Student: The target is an SCP2 domain-containing protein from a Candidatus Melainabacteria bacterium: MPYFTNTDELYTVMDRLWTYIKSEEEICGKLLGSKLVVRFKYKDPDGVITIDGSDGQELRFHFGDCEIQPDVEMTMKSDVAHNFWLGKEPPAVALLQGRIVSKGPVHKALALLPVIKPTFKIYPSIYEENSSKSA

The starting nanobody, numbered sequentially along its chain, is: QVQLQESGGGLVQAGGSLRLSCAASAAIDDSYLVGWYRQAPGKERAAAAAAAGGGSFSAADSVKGRFTISRDNAKNTVYLQMNSLKPEDTAVYYCAALPLPNTRLKYWGQGTQVTVSS

The two are predicted to dock like this:
């Protein structure tokens, strides 16, 4: 059973997630230090999310297609992304197994994993809060 | 094109250790993801552990805490240290390298047999 029923749900959850990350000064500051632009291309449901730290000053994120050129682009099923944020998807193994396909210097993005790891504890509540309103 | 050659497999008692080596025919720098697949009898080949340049490391849950990867860049060699081996670790182990500009391209070796007896 997919964890996201449609692209709107995917974007809602990811918007809450990245807004949280942006509000966490220590996490956000370290991501900005990388100056990377990372694009996530999700499938089933489809979605595109671009995280732009290129100016080193403000972390911006864009949903859907945009003109910004990414340094790193990662393609995966949306369920793989969900399991990653739960801390259940080891990303280098996922790359080796082909669950994540990347283009560009992905080792620079992987080096940021320790920075974002504390967010794994928050992600379940972000996901569950989004899905509970229909009851 | 990069050629990979594994060595260091063999028979080991449960609880023992082995170190697998993977020699590359060309330089494997930080632009490569390196790792190890394994294929147990009757199962599909699955990624066990992988590392990117800059020290990023991941392992499958079944081997987490027991397997580690290291590199010797001067020798173009990647190592898999396997500790606390279990009979379930019995498999053919394959070294793999993925160029990070395009992870669809994969190089892997011939495989080396690891057998863990109880």

All structures and binding changes here are computed predictions, not observations.

The first variant is A52K, in CDR2, where alanine grazes the target's His107 and Leu110. What happens?

Tutor: It is expected to reduce affinity sharply, and no reliable binding pose emerges. A long, positively charged lysine may be hard to accommodate beside that target helix.

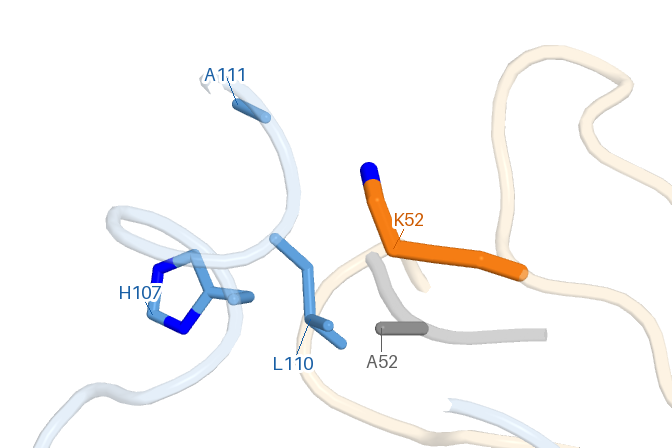
A52K near the target's His107 and Leu110, with the old side chain gray, the new one orange and target residues blue. The close-ups each come from a single predicted structure, whose polar contacts are dashed; a bond that most other predictions lack is treated as absent in the text.

Student: What about G53A+S58A in CDR2? Gly53 brushes the target's His107, while Ser58 sits against its Pro90, Ala92 and Val93 and hydrogen-bonds to the Ala92 backbone.

Tutor: A large drop in affinity is expected, with no dependable pose. Alanine lacks serine's hydroxyl, and replacing glycine restricts the loop, so either mutation could be responsible.

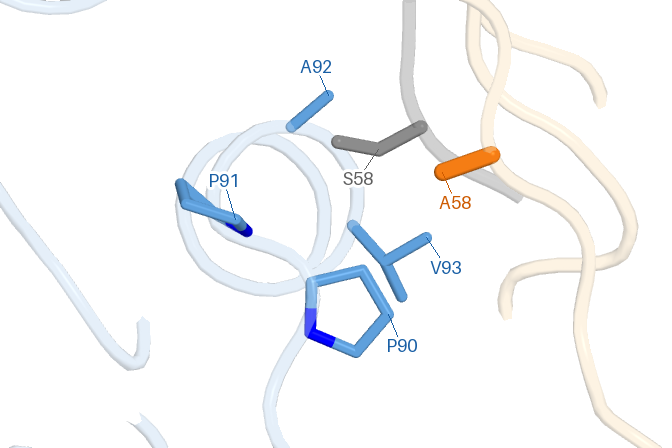
S58A beside the target's Pro90, Ala92 and Val93.

Student: In CDR3, Leu98 rests on the target's Leu96. How does L98S fare?

Tutor: This too is expected to reduce affinity greatly, and the complex cannot be modelled with confidence. Small, polar serine probably leaves a hydrophobic patch poorly covered.

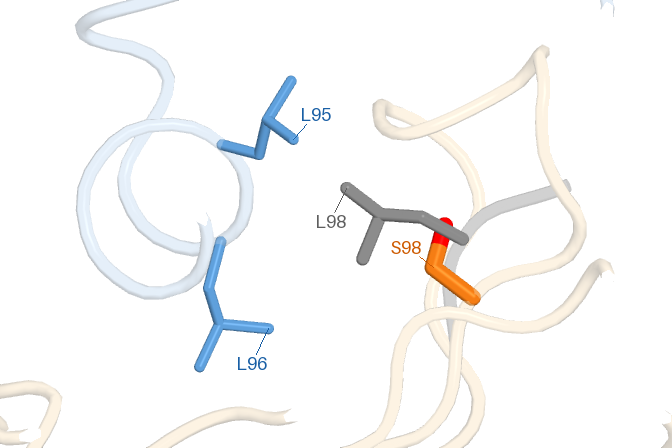
L98S with the target's Leu95 and Leu96.

Student: K106H replaces a CDR3 lysine that hydrogen-bonds to the backbone of the target's Leu96. What follows?

Tutor: Affinity is expected to stay about the same, so the starting design remains the baseline. Histidine makes no lasting target contact, which suggests that the lysine's bond is dispensable.

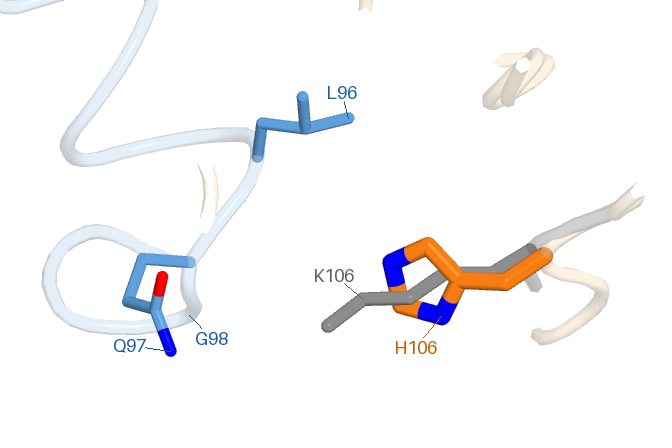
K106H near the target's Leu96 and Gln97.

Student: Ser56 in CDR2 touches the target's Leu110 and hydrogen-bonds to its backbone. What does S56I do?

Tutor: It is expected to enhance affinity, and this variant becomes the baseline. Isoleucine gives up the hydrogen bond but still lies against Leu110. Matching that leucine with a larger hydrophobic side chain probably outweighs the lost bond.

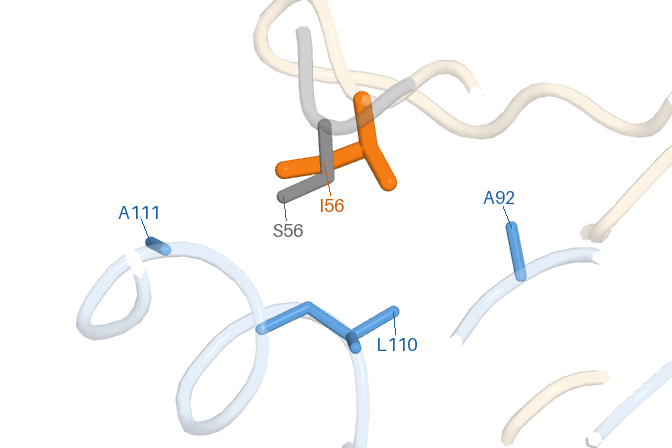
S56I beside the target's Leu110.

Student: Next is L33G+S58M. Leu33 in CDR1 contacts the target's Ala92, Leu95 and Leu96, and Ser58 has its hydrogen bond to Ala92.

Tutor: The pair is expected to reduce affinity substantially and gives no trustworthy pose. Glycine strips away a hydrophobic side chain, while methionine replaces a compact polar group with a long nonpolar one. Their effects cannot be separated.

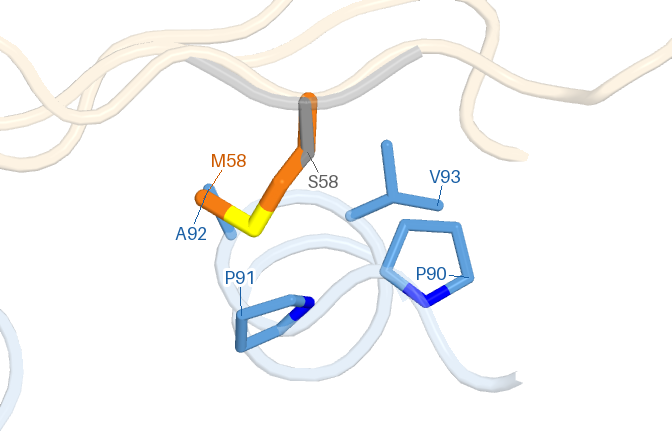
S58M near the target's Pro90, Ala92 and Val93, with the variant overlaid on the earlier design's pose.

Student: And D30G+G35N+N102Y? In CDR1, Asp30 and Gly35 lightly touch the target's His107 and Leu96, respectively. In CDR3, Asn102 skims the target's Ser102.

Tutor: Expected affinity falls steeply, again without a reliable pose. Such faint contacts explain little, though added bulk at binder position 35 or 102 might cause crowding.

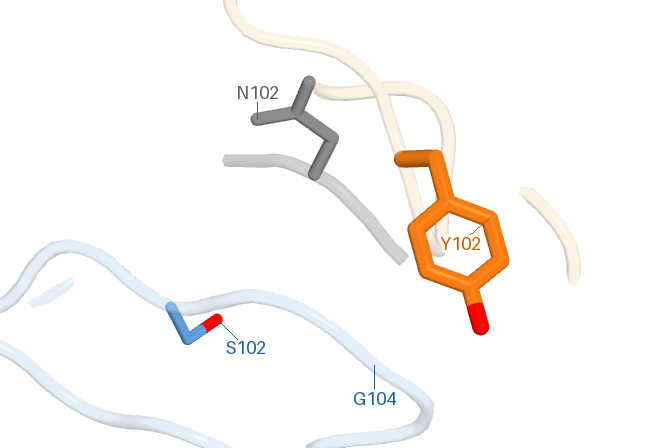
N102Y near the target's Ser102 and Gly104, with the variant superimposed on the earlier design's pose.

Student: Consider G54N+S58D+P101Y. Gly54 in CDR2 has no stable contact, Ser58 meets the target's Pro90, Ala92 and Val93, and Pro101 in CDR3 shares a backbone hydrogen bond with the target's Gly104.

Tutor: Together they are expected to enhance affinity, and all three enter the baseline. Asn54 makes no stable contact either, Asp58 keeps serine's contacts, including the Ala92 bond, and Tyr101 keeps the Gly104 bond. The unchanged contacts don't explain the gain. Aspartate's negative charge may suit the start of the target helix, where backbone NH groups are exposed, but no mutation is isolated.

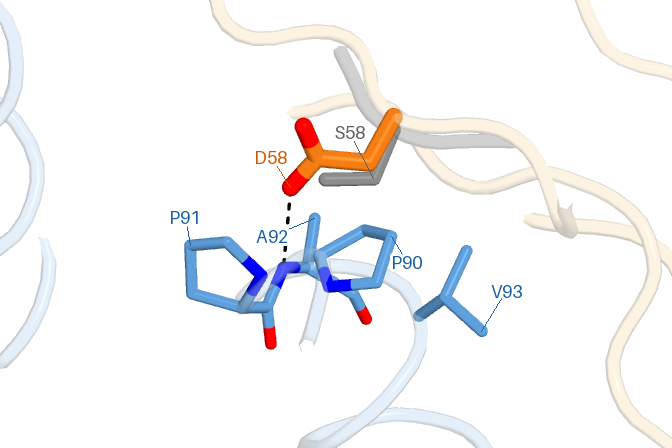
S58D beside the target's Pro90, Ala92 and Val93.

Student: What of D58W+L100Q+Y101L? Asp58 bonds to the target's Ala92, Leu100 in CDR3 lies against its Val106 and His107, and Tyr101 bonds to its Gly104.

Tutor: They are expected to reduce affinity markedly. Gln100 adds hydrogen bonds to His107, and Leu101 keeps the Gly104 bond and presses against that residue. But Trp58 loses Ala92, as does the binder's Leu33, and framework Ala47 loses its contact with the target's Leu96 and its bond to Gln97. Bulky tryptophan may push the binder off this helix, a cost that new hydrogen bonds elsewhere apparently cannot repay.

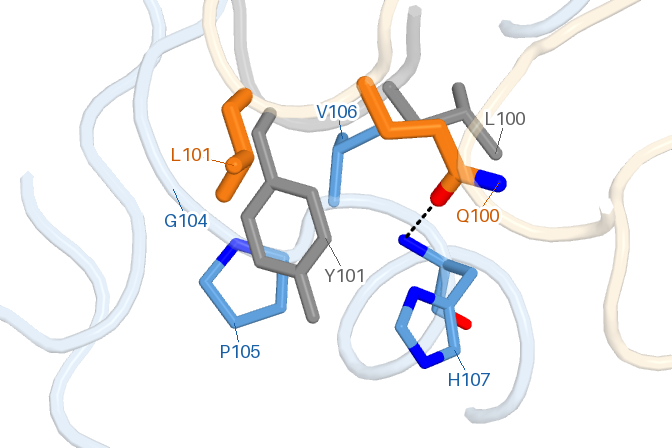
L100Q and Y101L along the target's Gly104, Pro105, Val106 and His107.

Student: A50L+A59V changes two CDR2 alanines. Ala50 sits against the target's Ala92 and Leu96, and Ala59 grazes its Pro90 and Val93. What is the prediction?

Tutor: Affinity is expected to fall a long way, and no convincing pose is found. Ala50 already meets the target helix, so leucine may not fit despite being hydrophobic. Val59 could also contribute.

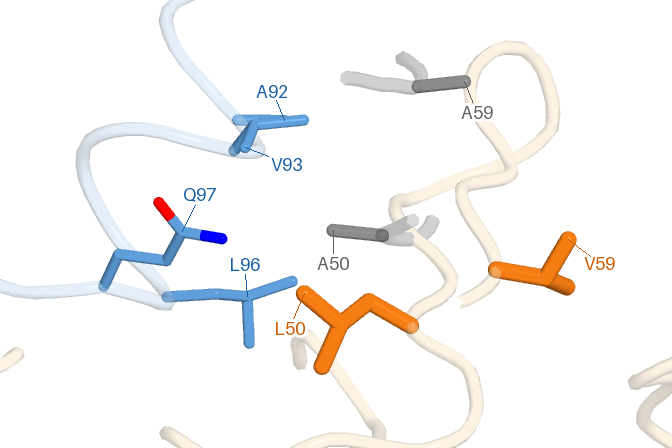
A50L and A59V near the target's Ala92, Val93 and Leu96.

Student: How about P99D+N102D in CDR3? Pro99 has no persistent contact, and Asn102 only brushes the target's Ser102.

Tutor: This is expected to enhance affinity greatly, making it the new baseline. Asp99 has no persistent contact either, while Asp102 lightly touches the target's Ser102 and Lys103, whose positive charge may attract it. Nearby, the binder's Leu100 gains a backbone hydrogen bond with the target's Val106, Tyr101 reaches the target's His107, and Leu98 moves from the target's Leu96 to Leu95. Removing proline may let the loop settle more closely, though both mutations could matter.

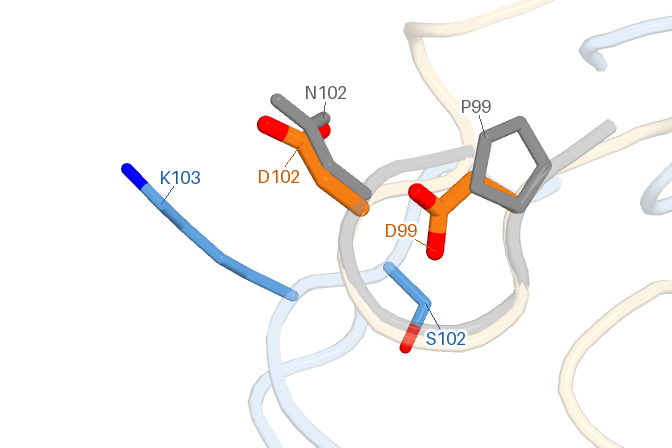
N102D and P99D, shown with the target's Ser102 and Lys103.

Student: Then comes I56T+D58N. Ile56 covers the target's Leu110, and Asp58 contacts its Pro90, Ala92 and Val93.

Tutor: A large reduction in affinity is expected. Thr56 loses steady contact with the target, and Asn58 keeps the Ala92 bond but loses Val93. The binder's Leu98 and Lys106 regain Leu96, but its Arg104 comes near the target's Lys103, pairing like charges. Less hydrophobic coverage and the missing negative charge are both plausible causes.

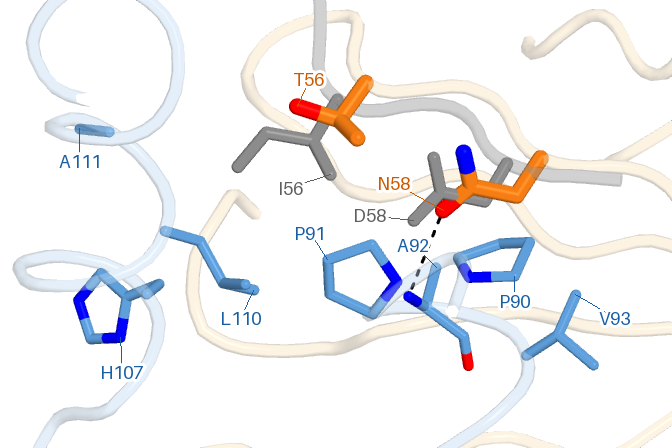
D58N and I56T with the target's Pro90, Ala92, Val93 and Leu110.

Student: What happens with I56N+R104V? Ile56 lies on the target's Leu110, and Arg104 in CDR3 lies on the target's Val101.

Tutor: The variant is expected to reduce affinity considerably. Asn56 only skims the target's Leu110 and Leu113, and Val104 hardly reaches Val101. Both sites seem to lose nonpolar contact, which arginine can supply through its long carbon chain.

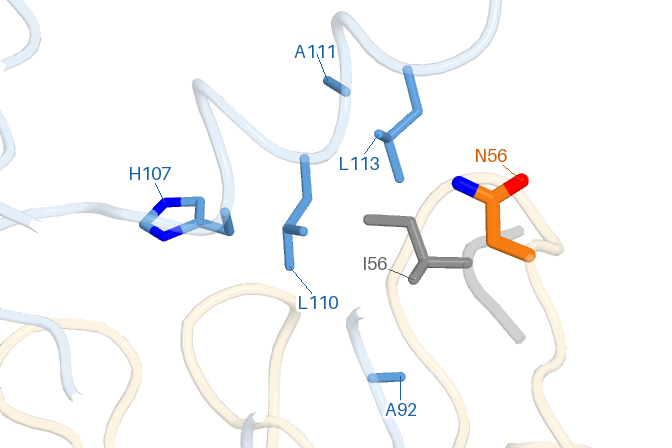
I56N near the target's Leu110 and Leu113.

Student: Thr103 in CDR3 touches the target's Ser102 and hydrogen-bonds to that residue's backbone through both its own backbone and its side chain. What about T103P?

Tutor: Expected affinity drops sharply. Proline still touches Ser102 but makes neither bond, having no backbone NH or hydroxyl. The binder's Tyr101 loses its bond to the target's Gly104, and Arg104 leaves the target's Val101. Leu100 newly contacts the target's Leu110 and Tyr101 bonds to its His107, without making up the loss. Threonine probably anchors the loop along this target strand.

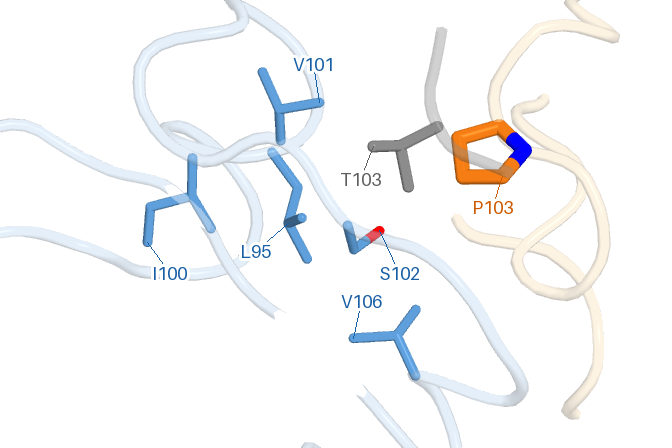
T103P beside the target's Val101 and Ser102.

Student: R104K keeps the positive charge of the arginine that rests on the target's Val101. How does it compare?

Tutor: It is expected to reduce affinity, though less severely. Lysine still rests on Val101, so the contacts don't explain the difference. Arginine's broad, flat tip may offer something that charge alone does not.

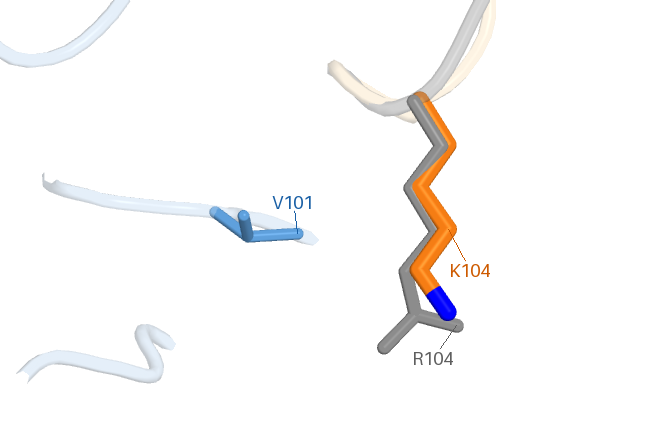
R104K beside the target's Val101.

Student: And A52D+F57S in CDR2? Neither residue has a steady target contact in the baseline.

Tutor: No real change in affinity is expected, and the baseline stays. Asp52 grazes the target's Leu110, and Ser57 makes no stable contact. The binder's Asp58 trades side-chain packing on the target's Val93 for a bond to its backbone, Lys106 regains its Leu96 bond, and Leu33 loses the target's Leu95. These shifts may cancel. Position 52 appears to tolerate a short acid, although lysine fared poorly in the starting design.

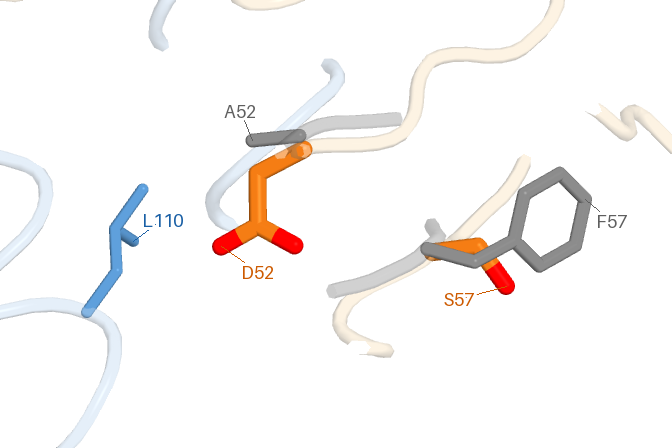
A52D and F57S, shown with the target's Leu110.

Student: D58S+D102N restores two starting residues. Asp58 contacts the target's Pro90, Ala92 and Val93, and Asp102 brushes its Ser102 and Lys103. What results?

Tutor: Reverting both is expected to reduce affinity greatly. Ser58 makes the same contacts as aspartate, Asn102 no longer reaches Lys103, and the binder's Lys106 regains its Leu96 bond. With so little contact lost, I infer that negative charge matters at one or both positions.

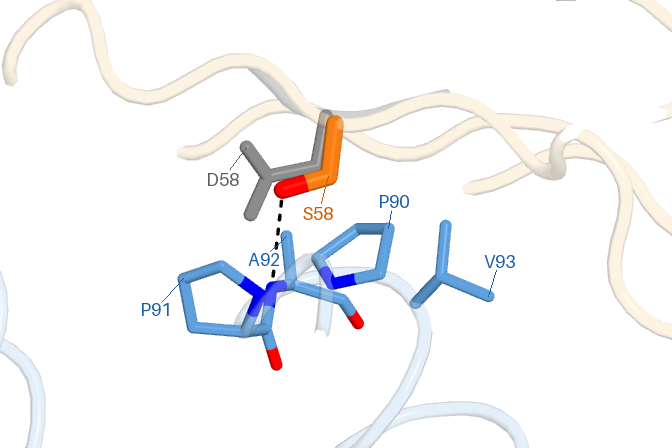
D58S beside the target's Pro90, Ala92 and Val93.

Student: What about D30Q+T103L? Asp30 grazes the target's His107, and Thr103 has its hydrogen bonds to the target's Ser102.

Tutor: Here the expected loss of affinity is large. Gln30 has no lasting contact, and Leu103 touches Ser102 without bonding to it. As with proline, the binder's Tyr101 loses its Gly104 bond and Arg104 loses Val101, while Leu98 also slips from the target's Leu95 to Leu96. The repeated pattern points to threonine's loss, though D30Q may contribute.

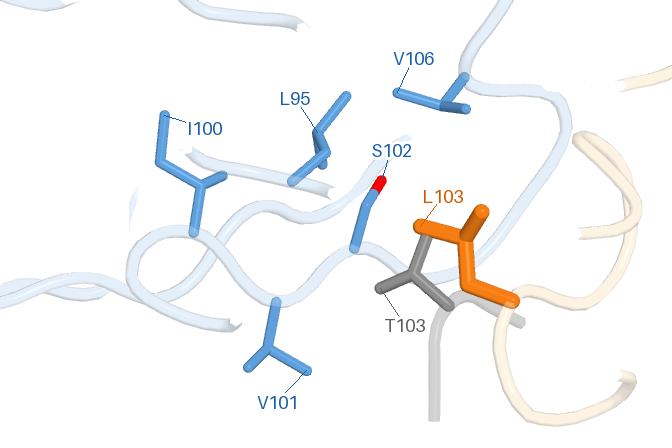
T103L beside the target's Val101 and Ser102.

Student: Which design is best overall?

Tutor: The one carrying G54N+S56I+S58D+P99D+P101Y+N102D. It is expected to enhance affinity greatly over the start, and its interface is predicted with confidence. Its sequence is: QVQLQESGGGLVQAGGSLRLSCAASAAIDDSYLVGWYRQAPGKERAAAAAAAGNGIFDAADSVKGRFTISRDNAKNTVYLQMNSLKPEDTAVYYCAALDLYDTRLKYWGQGTQVTVSS

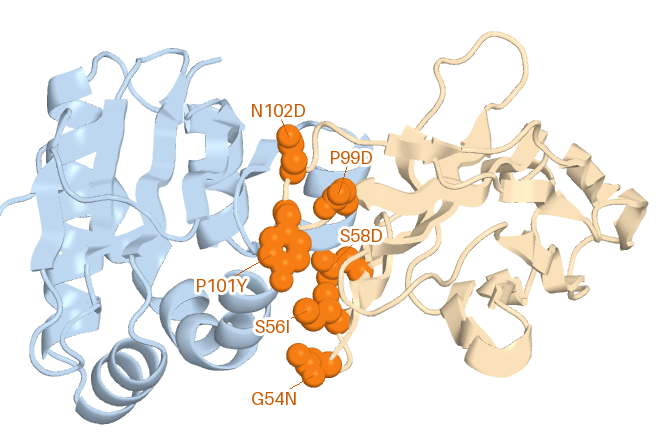
The final complex, with the target pale blue, the binder pale orange and side chains that differ from the start as orange spheres.

Student: What does this target want from a binder?

Tutor: The predictions favor hydrophobic coverage of the target's Ala92, Leu95 and Leu96, shared among the binder's Leu33, Tyr37, Ala47, Ala50 and Leu98. Framework hydrogen bonds add to this, from Tyr37 to the target's Leu96 and from Arg45 and Ala47 to its Gln97. Against the target's Leu110, they favor hydrophobic isoleucine at position 56.

Along CDR3, they favor backbone pairing of Leu100, Tyr101 and Thr103 with the target's Val106, Gly104 and Ser102, respectively, supported by threonine's hydroxyl and by Arg104 lying on the target's Val101. They also favor aspartate at binder position 58, by the start of the helix, and 102, near the target's Lys103, though neither is assessed alone.

They argue against lysine at binder position 52, serine at 98, lysine at 104 and replacing Thr103. Combined mutations also caution against bulk at 50 or 58, a smaller side chain at 33 and polar residues at 56.